Designing a nanobody against a DUF2147 domain-containing protein

How can a binder satisfy greasy side chains and charges of both signs on a single surface? That is the problem posed by this DUF2147 domain-containing protein from Alphaproteobacteria. Its strands expose Y65, L67 and F77, while the surrounding surface carries acidic D48, D50 and E75 along with basic R70 and K86. The binder is a nanobody of 113 residues. Every structure described here, and every gain, loss or tie in binding, is a computed estimate rather than a measurement.

Target sequence: MRWLTVLLGLSLASAAWAEVDVPRDAACLLVVDGAEVIRGTCKFTPIDRDGSFTISGLNGKYFAYVLVGRPGRAEGFWNGTAYAGKAHYPLGDLYREDACWVNDRASVCAW

Starting design: EVQLVESGGGVVQPGGSLRLSCVASRITYNLDAMAWYRQTPGNQRDWLATILSRRIKEYADSVKGRFTVSRDNAKNTVYLQMNSLRPEDTALYYCRDLKRDYWGQGTLVTVSS

Co-folded model of the target and the binder:
């Protein structure tokens, strides 16, 4: 709900998001186990035309992937430790809620 | 309902090379974001490499510089090229579909003199 002030916007913003592998500024939220590890301006990079993407905080501490396997369902991964350069730690199976991908453990949002 | 099938495992001498392949059992299932793992008895599966796109590849420190992950879209196949193999690389190697969390059954690599 409150995550959602800026849609995907962006739907079209989606024209800009159609450009795979091109990072752009966005507003992001990454919550893991109750901790907000990214909040605010971030880099958002589409990975594929299926809605898969990465977000990374501008301070270089944390980043995450959302890998969409089916409409409304994705697998999440993150770097787990500040400044780690590899995002293989699982966030688990996520489902879409507006601008966010969520489960009991994590929220991964981009506006 | 989709099975991933690894192949290319075998016995090789230290310093040798192997190329592992991962394919889907159905020709209509396109491999996409993929990762490789390995497992020794009594241990958890260790992550080795991830390929999300042509530009996004990541490697565990233990294999960086020796292993290369790649994808041939025309053959719908993901590879793990393993060079400079060591006895500690002996393990069962798995590919994983990261978008749907499917795993293969594994291919055994043994590195011994």
């Amino acid at each position: 709900m409150r995550w959602l002030t800026v849609l995907l916007g962006l739907s079209l913003a989606s024209a800009a998001w159609a450009e795979v592998d091109v990072p752009r500024d966005a507003a992001c939220l990454l919550v893991v186990d109750g901790a907000e590890v990214i909040r605010g301006t971030c880099k958002f990079t589409p990975i594929d035309r299926d809605g898969s993407f990465t977000i990374s905080g501008l301070n270089g501490k944390y980043f995450a992937y959302v890998l969409v396997g089916r409409p409304g369902r994705a697998e999440g991964f993150w770097n787990g430790t500040a400044y780690a350069g590899k995002a293989h730690y699982p966030l688990g199976d996520l489902y879409r809620e507006d601008a966010c991908w969520v489960n009991d453990r994590a929220s991964v949002c981009a506006w | 309902e989709v099975q991933l099938v690894e192949s290319g495992g075998g016995v090789v001498q230290p310093g040798g090379s192997l190329r592992l392949s991962c394919v889907a059992s159905r020709i209509t299932y396109n491999l996409d974001a993929m990762a490789w793992y390995r497992q020794t008895p009594g241990n958890q599966r260790d992550w080795l490499a991830t390929i999300l796109s042509r530009r996004i590849k990541e490697y565990a420190d233990s294999v960086k510089g020796r292993f290369t992950v790649s994808r041939d879209n025309a053959k719908n196949t993901v590879y793990l090229q393993m060079n400079s193999l060591r006895p500690e690389d002996t393990a069962l190697y798995y590919c994983r579909d990261l978008k749907r969390d499917y795993w293969g059954q594994g291919t055994l690599v043994t590195v011994s003199s």

Residues are numbered sequentially along each chain, without an antibody numbering scheme. Substitutions are always in the binder, and each mutant is built on, and compared with, the best design so far.

1. Y102I replaces a CDR3 tyrosine that only grazes target R70. This substitution is predicted to strongly disfavor binding, and it is dropped. The mutant has no reliable bound model, so no new contacts can be assigned. So faint an original contact does not explain the loss. The aromatic ring may help support the loop in a way that a branched isoleucine cannot.

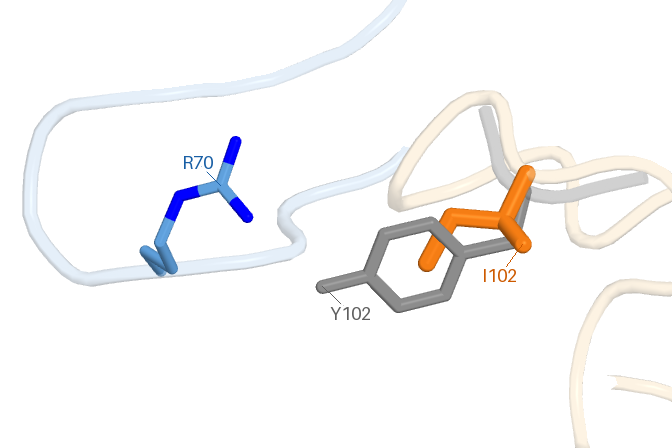
Y102I is overlaid on the earlier pose beside target R70, with the old side chain gray, the new one orange and target residues blue. Here and below, any dashes link polar atoms that lie close in one sampled model; the text counts only contacts that most of the models share.

2. R100L changes a CDR3 arginine that hydrogen bonds to the backbone of target G69 and lies near the like charge of target R70. In the prediction, this variant binds far less tightly than the best design so far. No convincing complex emerges. Leucine removes the repulsion, but its side chain cannot form a hydrogen bond, and the arginine's reach and polar contact may be worth more than its charge costs.

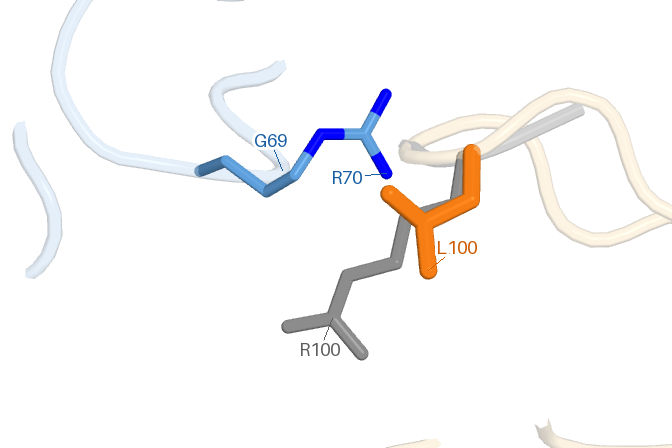
R100L is overlaid on the earlier pose near target G69 and R70.

3. D32N/Y59F/K99T alters all three CDR loops. D32 sits near the like charges of target D48 and D50, and the backbone of Y59 hydrogen bonds to target K86. K99 forms salt bridges with D48 and D50 and lies against target L67 and V68. The binder carrying these substitutions is computed to underperform the best design so far by a wide margin. Its placement on the target is uncertain. Losing the lysine's salt bridges is a plausible cause, although this mutant cannot separate the three changes.

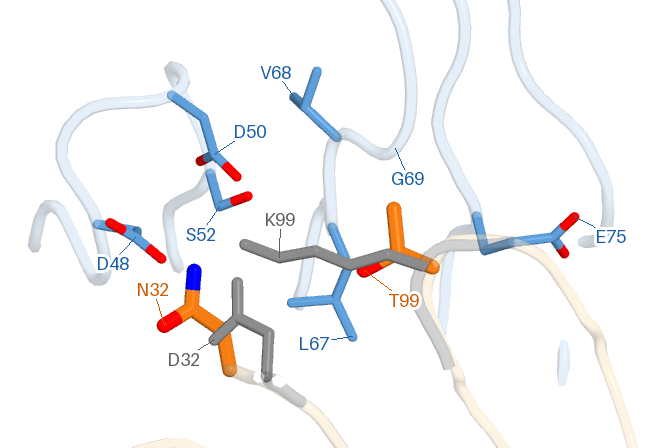
K99T and D32N are overlaid on the earlier pose near target D48, D50, L67 and V68.

4. K99Y changes that lysine alone, putting an aromatic ring where it meets the target's aspartate pair, L67 and V68. By the prediction, this is a large loss for binding. No trustworthy bound arrangement is found. Tyrosine offers plenty of surface for packing but no positive charge, which suggests that bulk cannot stand in for the salt bridges.

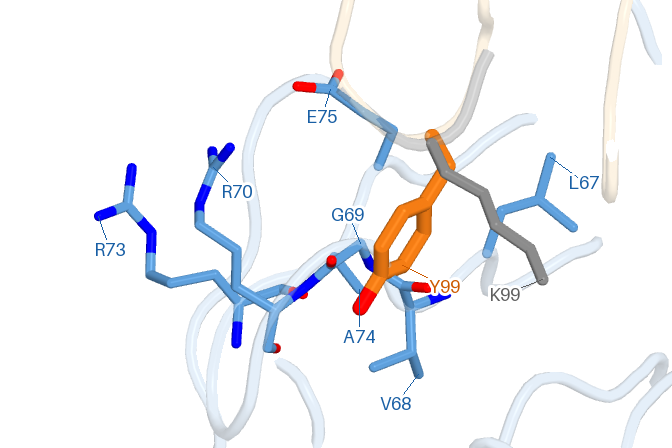
K99Y is overlaid on the earlier pose near target L67, V68, G69 and E75.

5. K99S puts a small polar residue in place of the same salt-bridging lysine. The substitution is expected to disfavor binding heavily, so K99 stays. Again the complex cannot be modelled with confidence. A large and a small neutral side chain fare alike, so the position probably needs what lysine combines: a hydrocarbon stem to lie along target L67 and V68, and a positive tip to reach D48 and D50.

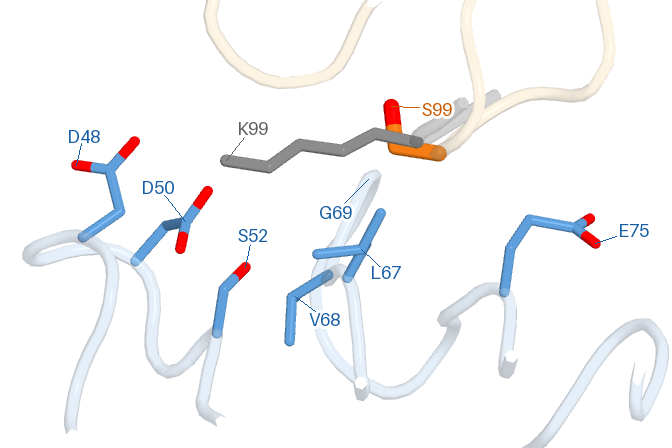
K99S is overlaid on the earlier pose near target D48, D50, L67 and V68.

6. L52Q changes a CDR2 leucine nestled against target I47, Y65 and L67. According to the model, this variant should bind much more weakly than the best design so far. Its contacts cannot be read with any assurance. Glutamine would bring an amide into a largely nonpolar patch, where it likely gives up water without finding good hydrogen bond partners.

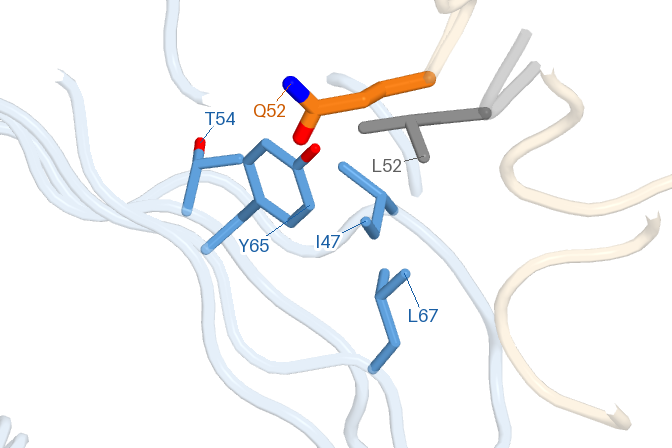
L52Q is shown with target I47, T54, Y65 and L67.

7. D101N neutralizes a CDR3 aspartate that lies close to the like charge of target E75. The binder carrying it is predicted to outperform the starting design, and it becomes the best design so far. N101 only brushes E75, and elsewhere binder I56 comes to rest against target I47. Since asparagine keeps nearly the same shape, relief of repulsion is the likeliest explanation.

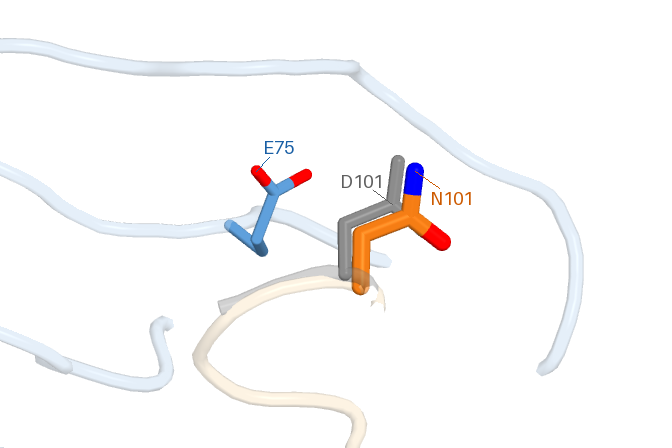
D101N is shown beside target E75.

8. L98Y enlarges a CDR3 leucine that sits against target L67 and F77. In computed terms, this is a major loss for binding, and the leucine is kept. The mutant settles into no dependable pose. An aromatic partner for F77 sounds attractive, but the longer, rigid ring and its hydroxyl may not fit a space that leucine already fills.

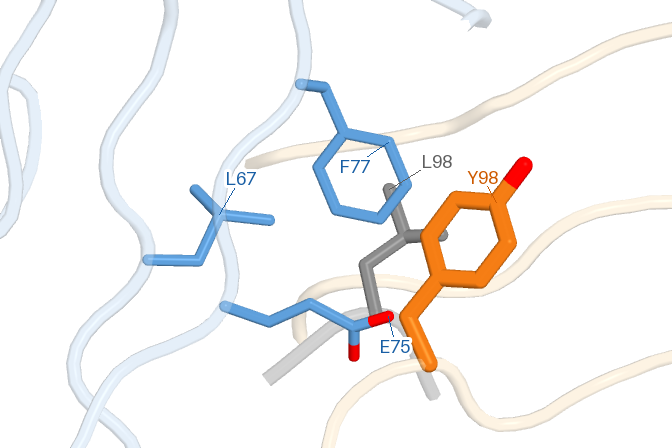
L98Y is shown with target L67, E75 and F77.

9. I56L/L98W/R100N changes one residue in CDR2 and two in CDR3. I56 touches target I47, L98 touches target L67 and F77, and R100 hydrogen bonds to the backbone of target G69. Together these substitutions are predicted to disfavor binding sharply. There is no credible complex to inspect. The result agrees with the earlier losses at positions 98 and 100, as tryptophan may crowd the site and asparagine may fall short of G69, but no single change can be blamed.

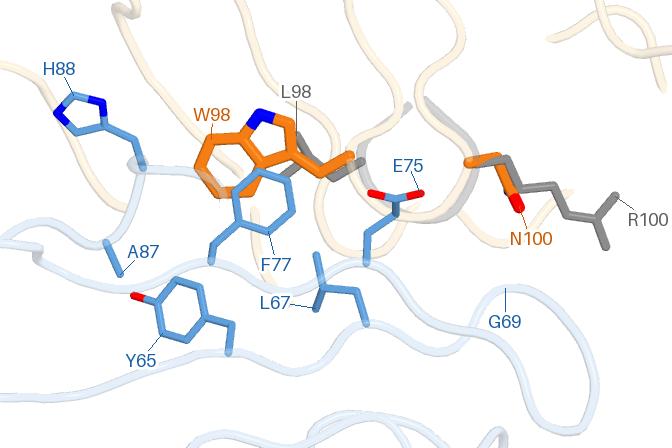
L98W and R100N are overlaid on the earlier pose near target L67, G69, E75 and F77.

10. L52F/E58L/Y59P rewrites part of CDR2. L52 rests on target Y65 and L67. E58 hydrogen bonds to target Y65 and the backbone of A87, while lying against Y65 and K86. Y59 at this stage barely reaches target K86. The variant is expected to bind far less tightly than the best design so far. Its bound position is left unresolved. Added bulk at 52, lost hydrogen bonds at 58 and a backbone constrained by proline at 59 could each contribute.

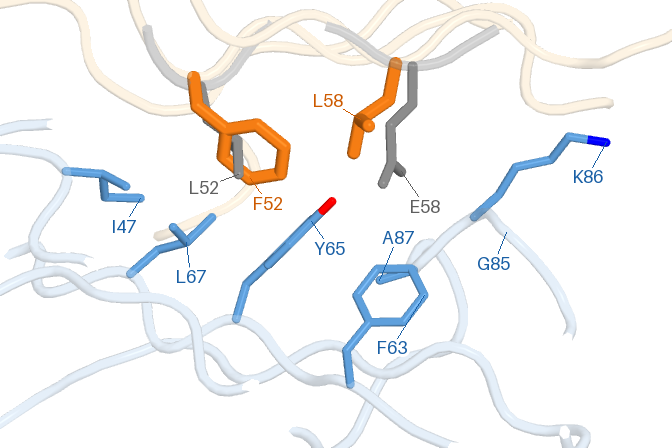
E58L and L52F are overlaid on the earlier pose near target Y65, L67, K86 and A87.

11. T28D/D32K/R54A changes two residues in CDR1 and one in CDR2. Neither T28 nor R54 has a lasting contact with the target, while D32 lies near target D48 and D50. This binder outperforms the best design so far in predicted binding, and all three substitutions are carried forward. D28 still has no stable contact, K32 lightly touches target D48, and A54 lightly touches target D21. Binder I56 loses its packing against target I47. Reversing the charge beside the aspartate pair is an appealing explanation, but the gain belongs to the three together.

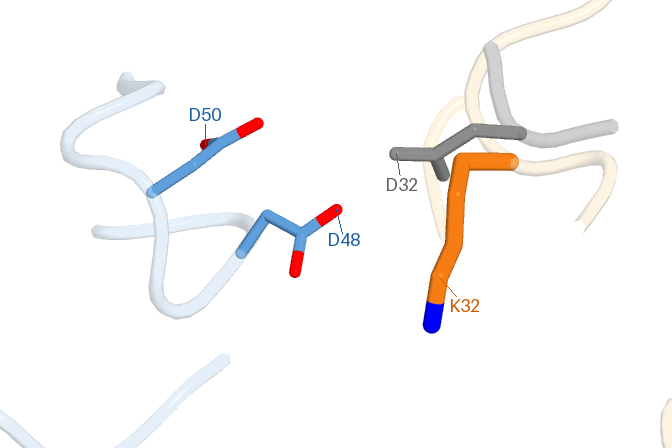
D32K is shown beside target D48 and D50.

12. K57I replaces a CDR2 lysine that makes no persistent contact with the target. The calculation makes this a gain for binding, and the mutant becomes the best design so far. I57 makes no persistent contact either. Nearby, the backbone of binder Y59 recovers its hydrogen bond to target K86, while binder A33 loses its packing against target L67. Direct contacts do not account for the gain. Isoleucine favors an extended backbone and may steady the stretch that presents E58 and Y59.

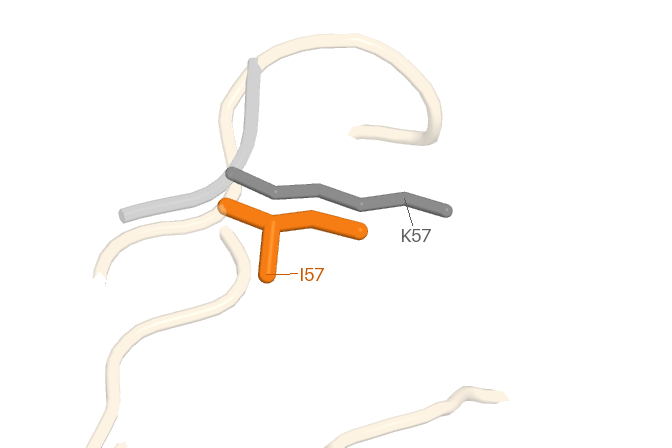
The K57I site is shown, with no target residue close enough to be drawn.

13. L52P puts proline in place of the leucine that covers target Y65 and L67. This substitution is modelled as strongly disfavoring binding, and it is discarded. No reliable complex is obtained. Proline is nonpolar, but it has less reach and restricts the backbone. Taken with L52Q, the result suggests that this position needs both leucine's greasiness and its shape.

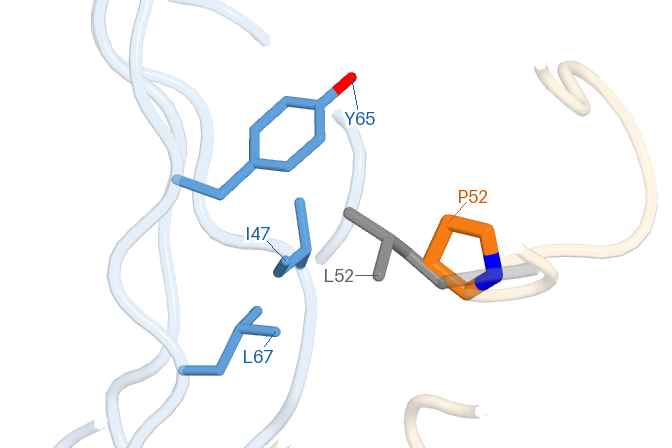
L52P is overlaid on the earlier pose near target I47, Y65 and L67.

14. K32Y replaces the CDR1 lysine, which in the best design so far forms a salt bridge with target D50. The variant is predicted to bind less tightly, so K32 stays. Y32 finds no lasting contact with the target. This single change supports the idea that a positive charge is useful here, although it does not tell us how much of the earlier triple mutant's gain came from D32K.

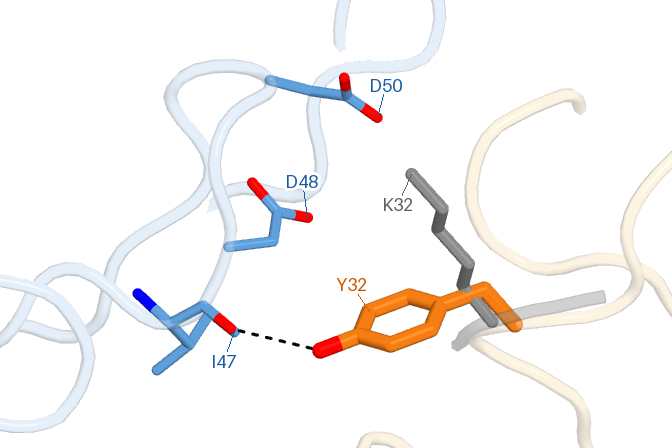
K32Y is shown with target I47, D48 and D50.

15. E58Y changes the CDR2 glutamate that hydrogen bonds to target Y65 and the A87 backbone and lies against Y65 and K86. The binder carrying it is computed to fall far short of the best design so far. Y58 packs against target F63 and Y65 but makes neither of the glutamate's hydrogen bonds. Binder A33 gains packing with target L67, and binder S53 gains a hydrogen bond to target D21. However, target K86 loses its hydrogen bond to binder Y59 and its salt bridge with binder D61, and binder L98 comes away from target F77. The ring appears to shift the interface, trading a polar network for less useful contacts.

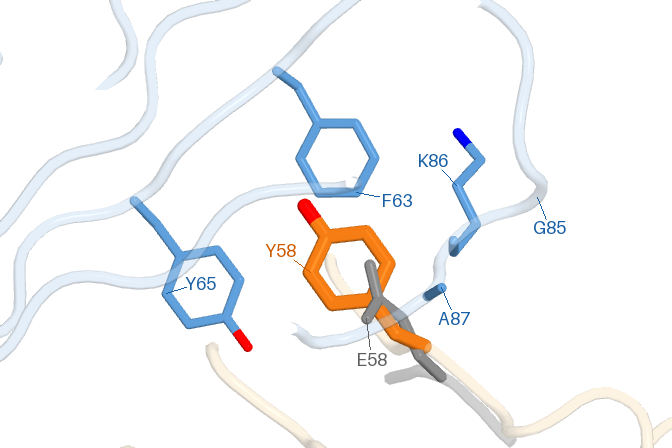
E58Y is shown with target F63, Y65, K86 and A87.

16. A33P/R96N/R100Q changes CDR1 and CDR3. A33 skims target L67, and R96 lies against target F77. R100 rests on target G69 and hydrogen bonds to its backbone, near the like charge of R70. The prediction is a large loss for binding, and the mutant is not kept. P33 packs against L67, N96 has no stable contact, and Q100 retains the hydrogen bond to G69 without the packing. Binder E58 gains packing with target A87 but loses its hold on Y65, and binder Y59 loses its hydrogen bond to K86. Keeping the G69 hydrogen bond is not enough in this combination, and the disturbance reaches CDR2, though we cannot say which substitution causes it.

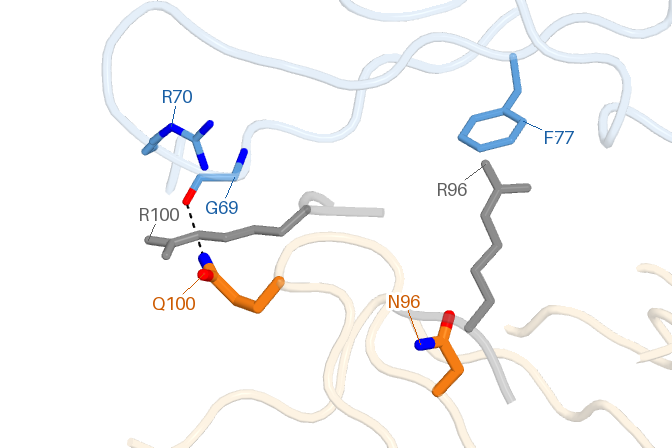
R100Q and R96N are shown with target G69, R70 and F77.

The best design overall is the mutant from paragraph 12, which carries T28D/D32K/R54A/K57I/D101N relative to the start. It is predicted to bind far better than the starting design, and its interface is modelled with confidence.

Final design: EVQLVESGGGVVQPGGSLRLSCVASRIDYNLKAMAWYRQTPGNQRDWLATILSARIIEYADSVKGRFTVSRDNAKNTVYLQMNSLRPEDTALYYCRDLKRNYWGQGTLVTVSS

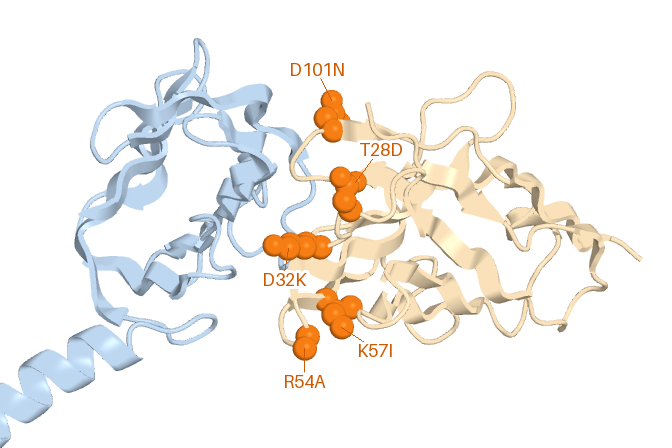
The final complex is shown with the target pale blue, the binder pale orange and the side chains that differ from the start as orange spheres.

What does this target want from a binder? The predictions favor positive charge facing its D48 and D50, supplied by lysines at binder positions 99 and 32, and a neutral amide over an acid at position 101, near its E75. On the nonpolar strand surface they favor leucine at 52, against target Y65 and L67, and leucine at 98, against target L67 and F77. They also favor arginine at 100 for the target's G69 backbone, despite nearby R70, and glutamate at 58 for its Y65 and A87.

In the final model, binder W47, the Y59 backbone and D61 gather around target K86, while binder R55, I56 and R96 lie against target D21, I47 and F77 respectively. Isoleucine at 57 and tyrosine at 102 are preferred to the alternatives tried, for reasons that direct contacts do not reveal. The predictions argue against removing the charge at 99 or 32, putting glutamine or proline at 52, or introducing an aromatic ring at 58 or 98. Overall, they favor keeping the existing core contacts and matching the charges around them.